# Reading the interface of a minibinder, one design at a time

Our target is the sulfate transport system ATP-binding protein from Pseudomonadota.

Target sequence: MSPPSQATGSPYLHADAVSVSYGATRVLDRVSLTVARGELVALLGSSGCGKTTLLRAIAGFVTPTEGRIVVDGRDITRLPPEARGTAMMFQSYALWPHMNVAANIGYGLRMRGRPRDEIAKRVGEMLRLLQLDGYGERSIAALSGGQKQRVALGRALAVDPSVLLLDEPMSNLDYRVRLELRHELRALQQRVGITAVYVTHDREEALTLADRIAVIDAGRIAQLGTPDEVFHRPVSPFVAGFMGADNAIDVVHAGDGWSWPAGGAGTRARAHFRADRARLAPPGTDAGRGTLAIDGAVVQRVYLGTQYRYRVHAGADDFWVDDPERRDEGAAVRVLVPPDALLVFPAAA

Starting binder: MLILLNQLPIEDDNGEHYMHDAVYDKDEKKYYLKSYPYDPDDDDDDDDEPELVAEDELDYENKELSLIEQIFEIIEKRFGIKMDNYR

A model of the two together, with the target as the first chain:
């Protein structure tokens, strides 16, 4: 179990009760976020939740209506963007396709009017850091997706930023490329030691990349914690469902554990669980101590190769259960969910 | 003399791709949105600099609109797309 992640000292980046409105529409509502030096924090949420707006507020493209932003002990809330020392890593296809690798990496330095030899030296340093030695003259079209991401990161790092801001940098890549790039990006961020804020809607990216995850919903932080905390100990049904435990069923606690149906005496709650943490058994199977048993019927079977995914109807609810044994649609079944797979939340009052 | 602040690759409603660079000109002490056509699939003809197709001044001191709101208005007006998905 990881220790609590709350530091008592000054964080490197601190968004303190930040609110942002576009006209009459409040997009962020007193959002607080701390990022330690060298830490990568992922902002995770659905489209329109406010995660990109928080990134923009840190970069200086929108001024908070309330709150403040502090970096390395300096209040930057009212500083113009060019004075903040932040850099954004743009989406992977934002590279100039007609410029070679070296020209892309040096673009910001050239715009600043730096001498050619200074640019060449800095670009050489970035190429070594990115493990792209010898690639300076290569066209962008000749690069793999991973190499393009390294070039984009090198461009952002070339201007020596205090904070790296990454805005959905893998959104246009296929699944297998994204898996490889997540590992490479994280390894590079760690090697450089750069403090980073990473915006994504993809929970796998957040879980694999981040030191901590801020789950954002409707302009507020729903949970901030390590990947382990957010995935295994969600604080709400929203976070649980967002992280894949989207099976939900009403249960009641009457001394020995949680049971179904929820019609009896005892404390009512709503249990969430993942399809891959449950199993099917014949009706009447003894659940054992602490295991939730739900009686239902198979209404759909989907073949996944090594196992099946079943949709099961029980009472008023449908949910999914993975099981390797073939069962026909219409079969009566018992669903068994071990106690360590249940995420239980109080019922609405 | 120019400091790159942000870069927005946007496809308009006609399928044309543009790169919108938000920059600060340190000598003029002014902000600009510079718009360039770009083809995400191809670099095959030459190595020429992208051709600037629009340049719009931004006002950091604007009390009614943030920089990002001004950028969205310019893109909506000049390139005819709704920016609601980017807000």
């Amino acid at each position: 179990m990881s220790p609590p992640s709350q530091a008592t000292g000054s964080p490197y980046l601190h968004a303190d009760a930040v609110s942002v409105s576009y006209g009459a529409t409040r997009v962020l509502d007193r959002v607080s976020l701390t990022v330690a030096r060298g830490e990568l924090v992922a902002l995770l949420g659905s489209s329109g939740c406010g995660k990109t707006t928080l990134l923009r507020a840190i970069a200086g493209f929108v001024t908070p209506t309330e709150g403040r932003i502090v970096v390395d002990g300096r209040d930057i809330t009212r500083l113009p963007p060019e004075a903040r020392g932040t850099a954004m890593m743009f989406q992977s296809y934002a590279l100039w396709p007609h410029m070679n690798v070296a020209a892309n990496i040096g673009y910001g330095l050239r715009m600043r009017g730096r001498p050619r030899d200074e640019i060449a030296k800095r670009v050489g340093e970035m190429l070594r850091l990115l493990q792209l030695d010898g690639y300076g003259e290569r066209s962008i079209a000749a690069l793999s997706g991973g190499q393009k991401q390294r070039v984009a990161l090198g461009r952002a790092l070339a201007v020596d930023p205090s904070v790296l801001l990454l805005d959905e940098p893998m959104s246009n890549l296929d699944y297998r490329v994204r898996l490889e790039l997540r590992h490479e990006l994280r390894a590079l961020q760690q090697r450089v030691g750069i403090t980073a804020v990473y915006v994504t809607h993809d929970r796998e990216e957040a879980l694999t990349l981040a030191d901590r995850i801020a789950v954002i919903d409707a302009g507020r932080i729903a949970q901030l914690g390590t990947p382990d905390e957010v995935f295994h100990r969600p604080v709400s049904p929203f976070v649980a469902g967002f992280m894949g435990a989207d099976n939900a069923i009403d249960v009641v606690h009457a001394g020995d554990g949680w049971s179904w149906p929820a019609g009896g005496a005892g404390t009512r709650a709503r249990a969430h669980f993942r399809a891959d943490r449950a199993r099917l058994a014949p009706p009447g199977t003894d659940a054992g101590r602490g295991t939730l048993a739900i009686d239902g019927a198979v209404v759909q079977r989907v073949y996944l190769g090594t196992q099946y995914r079943y949709r099961v109807h029980a009472g008023a609810d449908d949910f999914w259960v993975d099981d390797p044994e073939r069962r026909d649609e219409g079969a009566a079944v018992r669903v068994l969910v071990p106690p360590d797979a249940l995420l239980v939340f109080p019922a609405a009052a | 003399m120019l400091i790159l602040l942000n870069q927005l690759p946007i496809e308009d409603d006609n399928g044309e791709h543009y790169m919108h660079d938000a920059v600060y000109d340190k000598d003029e002490k002014k902000y600009y949105l510079k718009s360039y056509p770009y083809d995400p699939d191809d670099d095959d003809d030459d190595d020429d600099e992208p051709e600037l197709v629009a340049e719009d001044e931004l006002d950091y001191e604007n009390k009614e609109l943030s920089l990002i709101e001004q950028i969205f208005e310019i893109i909506e007006k000049r390139f005819g797309i709704k920016m609601d998905n980017y807000r």

Every structure and binding outcome here is a computed prediction, and none is an experimental measurement.

## Design 1

We begin with L2N, Y36I, D48N and F72E, which leave us with a far weaker predicted binder. In the binder's first strand, L2 makes backbone hydrogen bonds to target M111 and R112; asparagine only grazes M111. I36 loses the tyrosine's packing against target W96. E72 gains a salt bridge to target R56, apparently too little to compensate, so the starting binder remains our baseline.

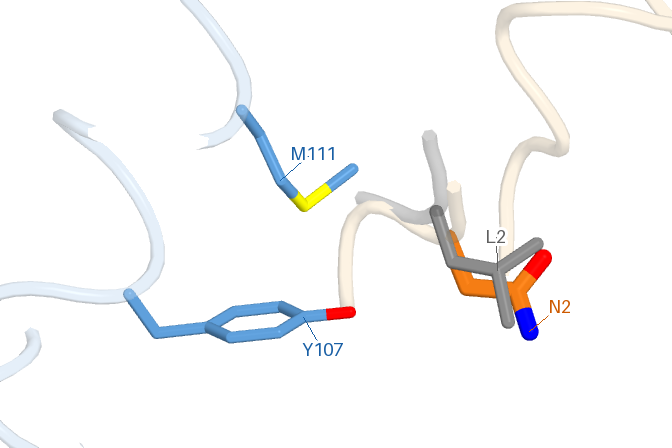
L2N near target Y107 and M111, with the old binder overlaid on the new pose (old side chain gray, new orange, target blue). Each close-up shows one of several predicted models, with close polar atoms joined by dashes; some don't hold up in repeat predictions, and the text doesn't count them.

## Design 2

Y31F, Y38V, I81Q and Y86R make the binder bind far worse in the prediction, with no reliable placement on the target. Phenylalanine lacks the hydroxyl that lets binder Y31 hydrogen bond to target E82, and R86 would bring positive charge near target R56. Either could hurt, but we have no new contacts to check.

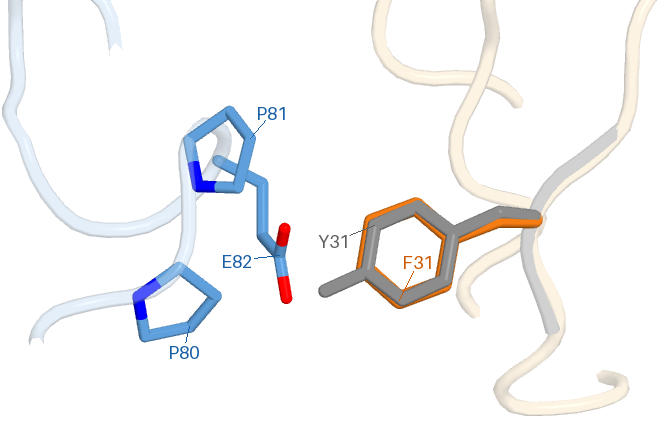
Y31F, overlaid on the baseline pose, beside target P80, P81 and E82.

## Design 3

Compared with the baseline, the binder carrying M1Q, L2R, Y24L and R87F shows a large loss of predicted affinity. Yet R2 keeps the backbone bonds to target M111 and R112, and L24 still rests against target E82. Elsewhere, binder Y36 loses its packing with target W96, but the contacts hardly explain so large a drop.

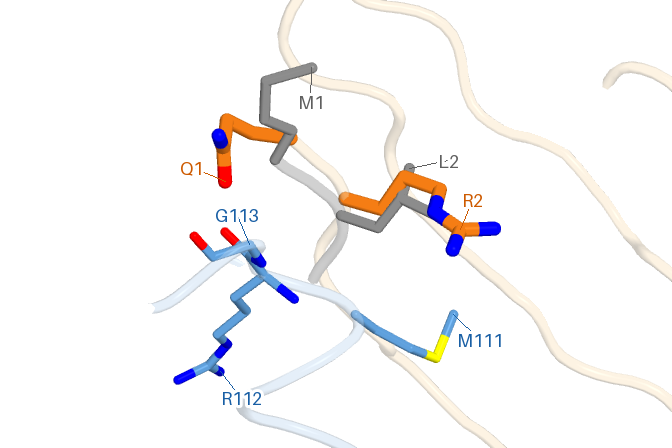
L2R and M1Q beside target M111, R112 and G113.

## Design 4

With L5A, Q7W, V23P and I68W, predicted engagement of the target wanes sharply, and no dependable complex emerges. In the baseline, strand residue L5 and helix residue I68 both lean on target F61. Alanine may leave a gap there, tryptophan may crowd it, and proline could disrupt the binder's second strand.

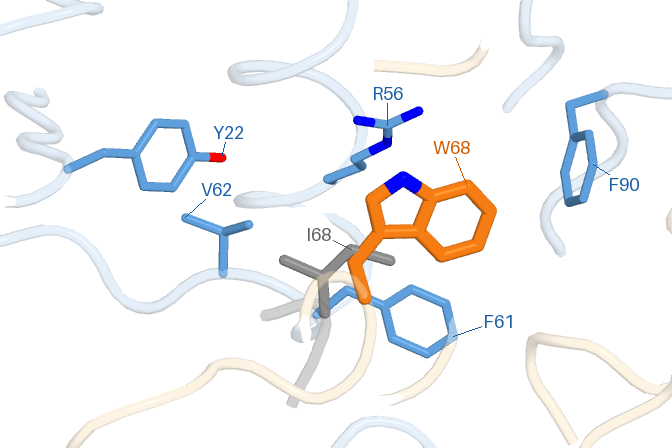
I68W among target Y22, R56, F61, V62 and F90.

## Design 5

M19T, Y31K, D39F and Y86Q leave a much weaker predicted binder whose position is uncertain. Binder M19 normally reaches from the second strand to target A94 and W96, a nonpolar patch that short, polar threonine may cover poorly. K31 could in principle pair with target E82, but it gives up the ring that packs there.

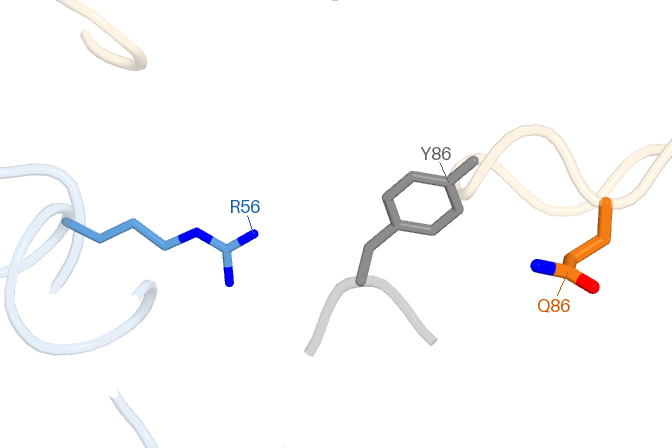
Y86Q, overlaid on the baseline pose, near target R56.

## Design 6

Q7E, M19A, Y38D and F72W are predicted to make binding far worse, again without a trustworthy pose. Binder Q7 hydrogen bonds to target R155, so glutamate looks chemically reasonable. But its companions strip away side chains that cover target A94, W96 and P97, and we cannot judge it separately.

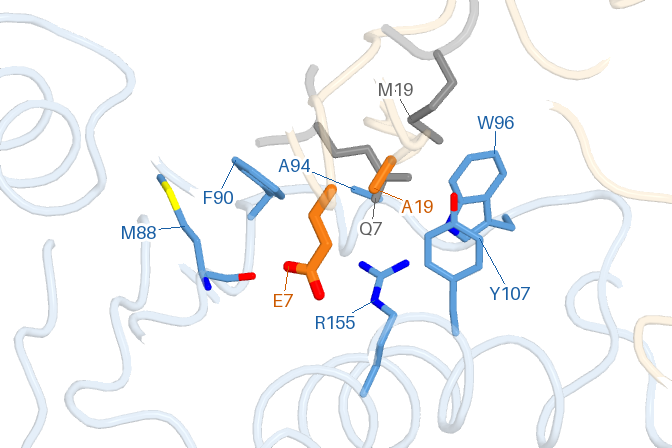
Q7E and M19A with target A94, W96, Y107 and R155.

## Design 7

Against the baseline, the binder with Y31R, S66Y, I71W and F72E shows a steep fall in computed affinity and finds no convincing placement. Binder S66, just before the helix, sits against target V62, while I71 meets target F61. Large aromatic rings may simply not fit these spaces.

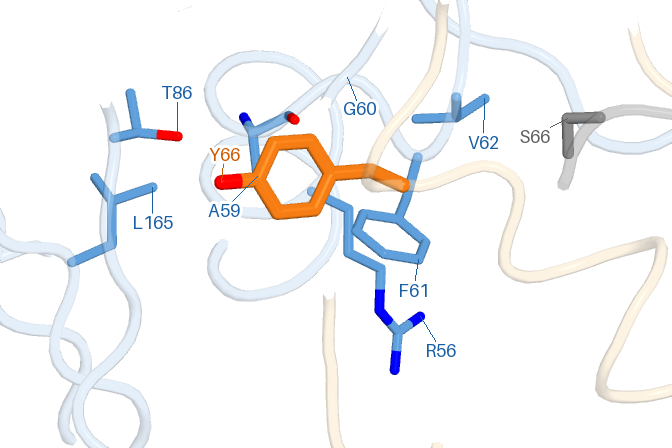
S66Y, overlaid on the baseline pose, near target G60, F61 and V62.

## Design 8

Modelled engagement by the N6E, L8Y, I10V and Y31L variant drops greatly. The binder's first strand actually gains contacts: E6 adds target M88, and Y8 reaches target F90. Meanwhile L31 loses the hydrogen bond and most of the contact with target E82. That loss, or placing a charge among nonpolar residues at position 6, may outweigh the extra packing.

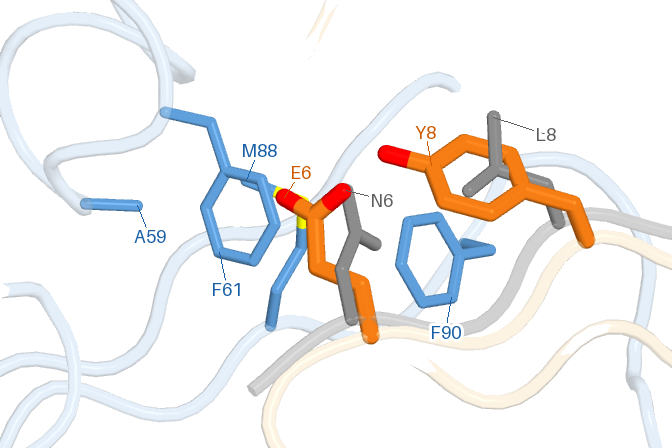
N6E and L8Y with target A59, F61, M88 and F90.

## Design 9

L5T, Q7N, D43E and E69L leave the binder far weaker in the prediction, with no reliable bound arrangement. Threonine offers less nonpolar surface than binder L5 to target F61 and P81. N7 keeps an amide but is a carbon shorter, so it may fall short of target R155.

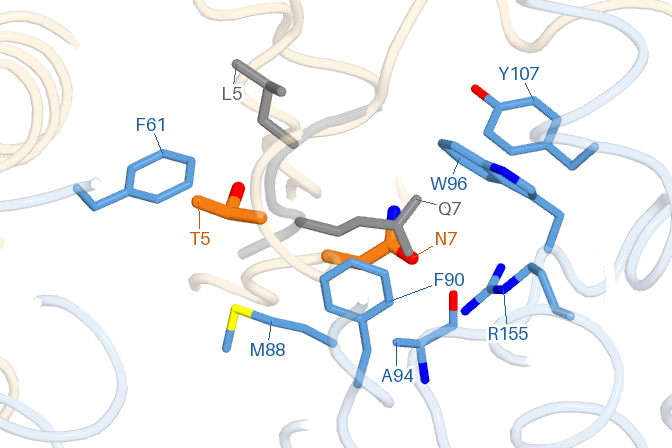
Q7N and L5T, overlaid on the baseline pose, with target F61, F90 and R155.

## Design 10

L2F, N6R, Y38H and S66N make predicted binding much worse. Binder position 6 leaves target F61 and F90; the arginine hydrogen bonds to the backbone of target A94 but lies close to the positive charge of target R155. F2 loses the backbone bonds to target M111 and R112, and binder I3 and L4 change partners, suggesting that the strand has shifted.

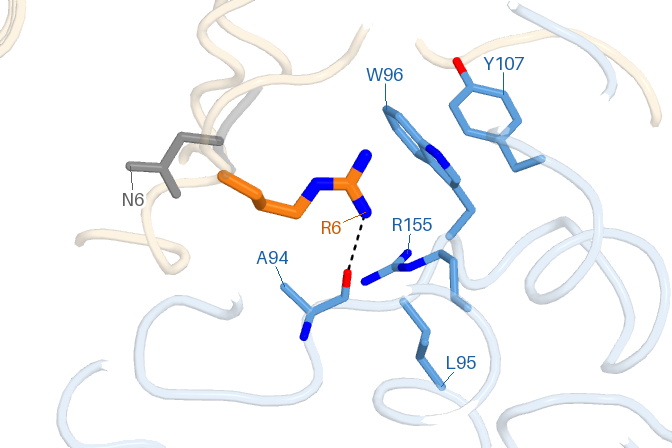
N6R near target A94, W96 and R155, with the old binder overlaid on the new pose.

## Design 11

Relative to the baseline, Q7K, D48N, L67T and E69N bring a large loss of expected affinity, and the pose is unresolved. K7 would face target R155 with a like charge, while T67 would thin the helix's nonpolar cover over target F61 and P81. Both are plausible causes.

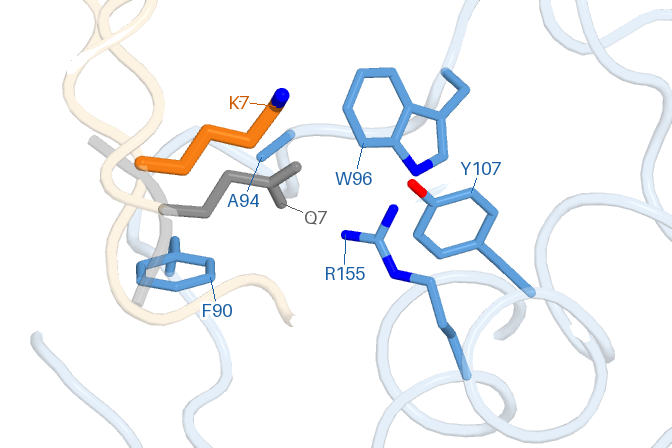
Q7K among target F90, A94, W96, Y107 and R155.

## Design 12

With P9A, Y24H, D48N and R87W, predicted engagement intensifies. The binder's terminal R87 only brushes the target, whereas W87 packs against target Y22. H24 adds a hydrogen bond to target E82. A9 stays against target A94 and, unlike proline, has a backbone NH to offer, while N48 still just skims target H98. We cannot divide the credit, and all four replacements enter the new baseline.

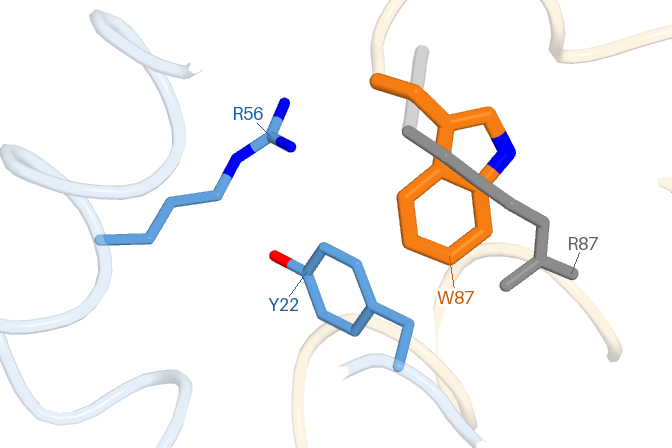
R87W beside target Y22 and R56.

## Design 13

N6Q, H24Y, Y31H and Y86F leave us with a stronger predicted binder. Q6 keeps the packing with target F61 and F90, H31 the hydrogen bond to target E82, and F86 the backbone bond to target R56. Restoring Y24 gives up that position's hydrogen bond, so it appears dispensable.

The gain may come from a closer fit elsewhere: binder A9, Y38 and Y60 now also meet target Y93, A94 and L79, respectively. This design becomes the baseline.

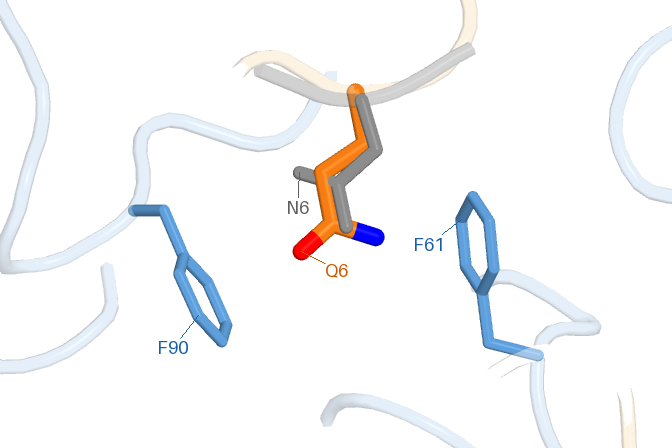
N6Q beside target F61 and F90.

## Design 14

Q7F, A9I, Y38F and I68L make the modelled binding far worse. F7 trades the hydrogen bond to target R155 for packing, I9 loses the backbone bond that A9 makes to target S92, and F38 loses steady contact. L68 holds target F61 but exchanges target Y22 for V62. Even binder L2 loses its backbone bonds, so the added bulk may unseat the first strand.

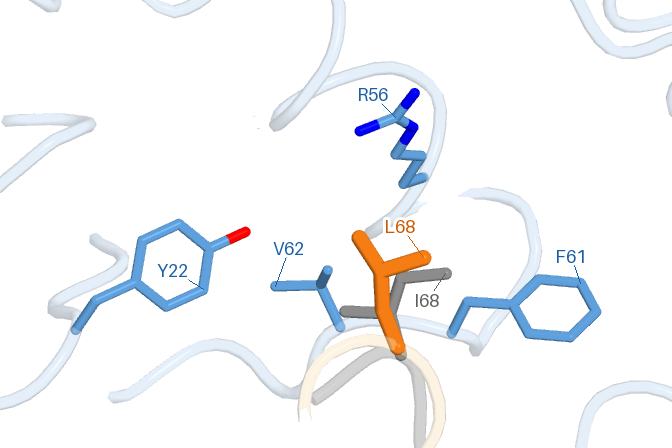
I68L among target Y22, R56, F61 and V62.

## Design 15

Compared with the baseline, the binder carrying I10L, Y36F, E69K and F86Y shows a loss of predicted affinity. F36 still meets target W96, and Y86 adds packing with target F90 and Q91. However, K69 lets go of target Y22, and binder A9 loses its hold on target S92 and Y93. Those losses may matter more, and we keep the baseline.

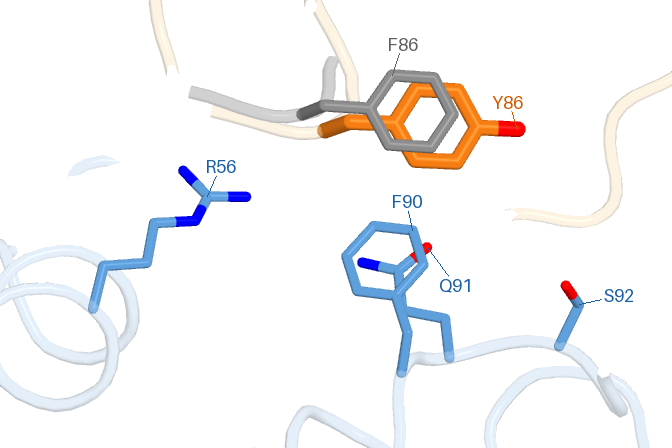
F86Y with target R56, F90, Q91 and S92.

## Design 16

Computed engagement by the L2D, L67V, E69Y and F72Y variant falls steeply, leaving no credible pose. Aspartate would put a charge where binder L2 lies against target M111, and the shorter V67 may not span target F61 and P81.

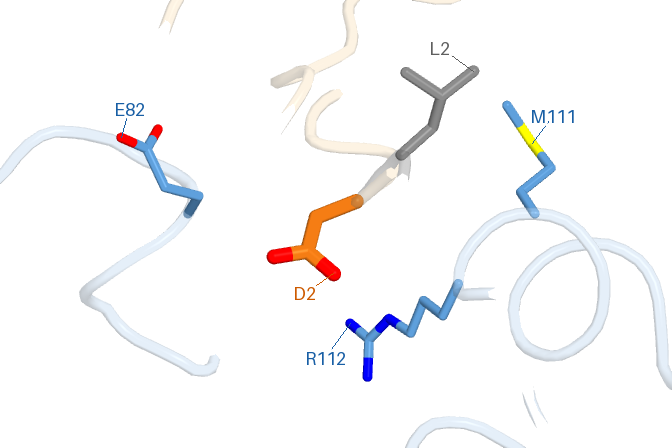
L2D, overlaid on the baseline pose, near target E82, M111 and R112.

## Design 17

L5F, L8M, A22K and E49D leave a far weaker predicted binder that cannot be placed with confidence. Binder L5 and A22 both lie by target F61, so enlarging them together, and adding a charge, may overcrowd that nonpolar site.

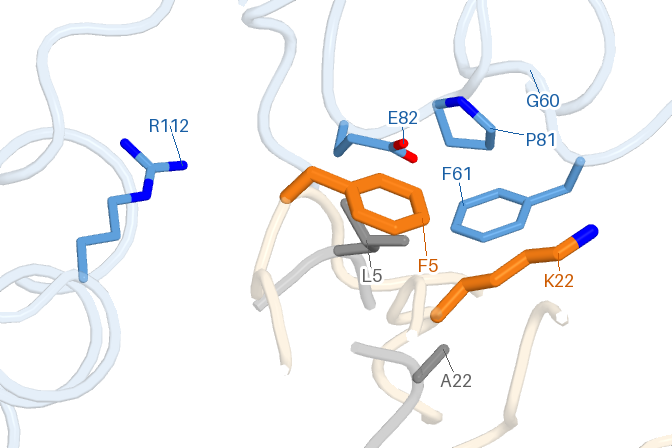
L5F and A22K near target F61, P81 and E82.

## What this target wants from a binder

The best overall is design 13, which differs from the start by N6Q, P9A, Y31H, D48N, Y86F and R87W.

Final binder: MLILLQQLAIEDDNGEHYMHDAVYDKDEKKHYLKSYPYDPDDDDDDDNEPELVAEDELDYENKELSLIEQIFEIIEKRFGIKMDNFW

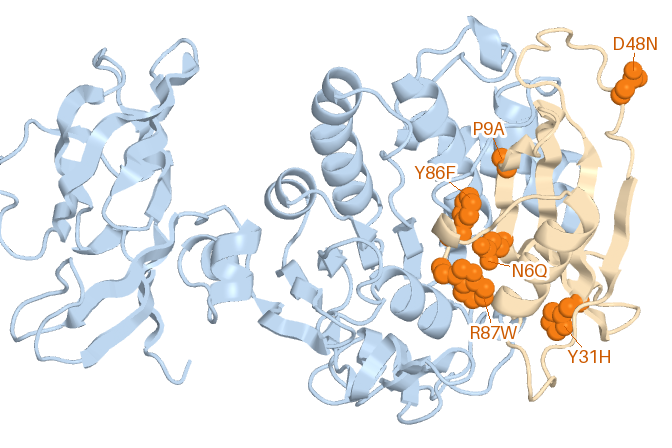
The final complex, with the target pale blue, the binder pale orange and side chains changed from the start as orange spheres.

Because replacements always come in groups, preferences at single positions are inferences. The predictions favor aliphatic side chains at binder L5, L67, L68's native counterpart I68 and I71 around target F61, and at L2 and L4 against target M111. Binder M19 and an aromatic ring at 36 cover target W96. Backbone hydrogen bonds from binder positions 2, 9, 67, 68 and 86 complement this packing, with a small alanine favored at 9.

Among polar side chains, the predictions favor a neutral amide at binder position 6, glutamine at 7 facing target R155, and a hydrogen-bonding ring, histidine or tyrosine, at 31 facing target E82. Binder E69 and W87 supply packing against target Y22.

They disfavor designs that shrink or enlarge the aliphatic residues around target F61, bring positive charge near target R155, or gain side-chain contacts at the cost of the first strand's backbone bonds.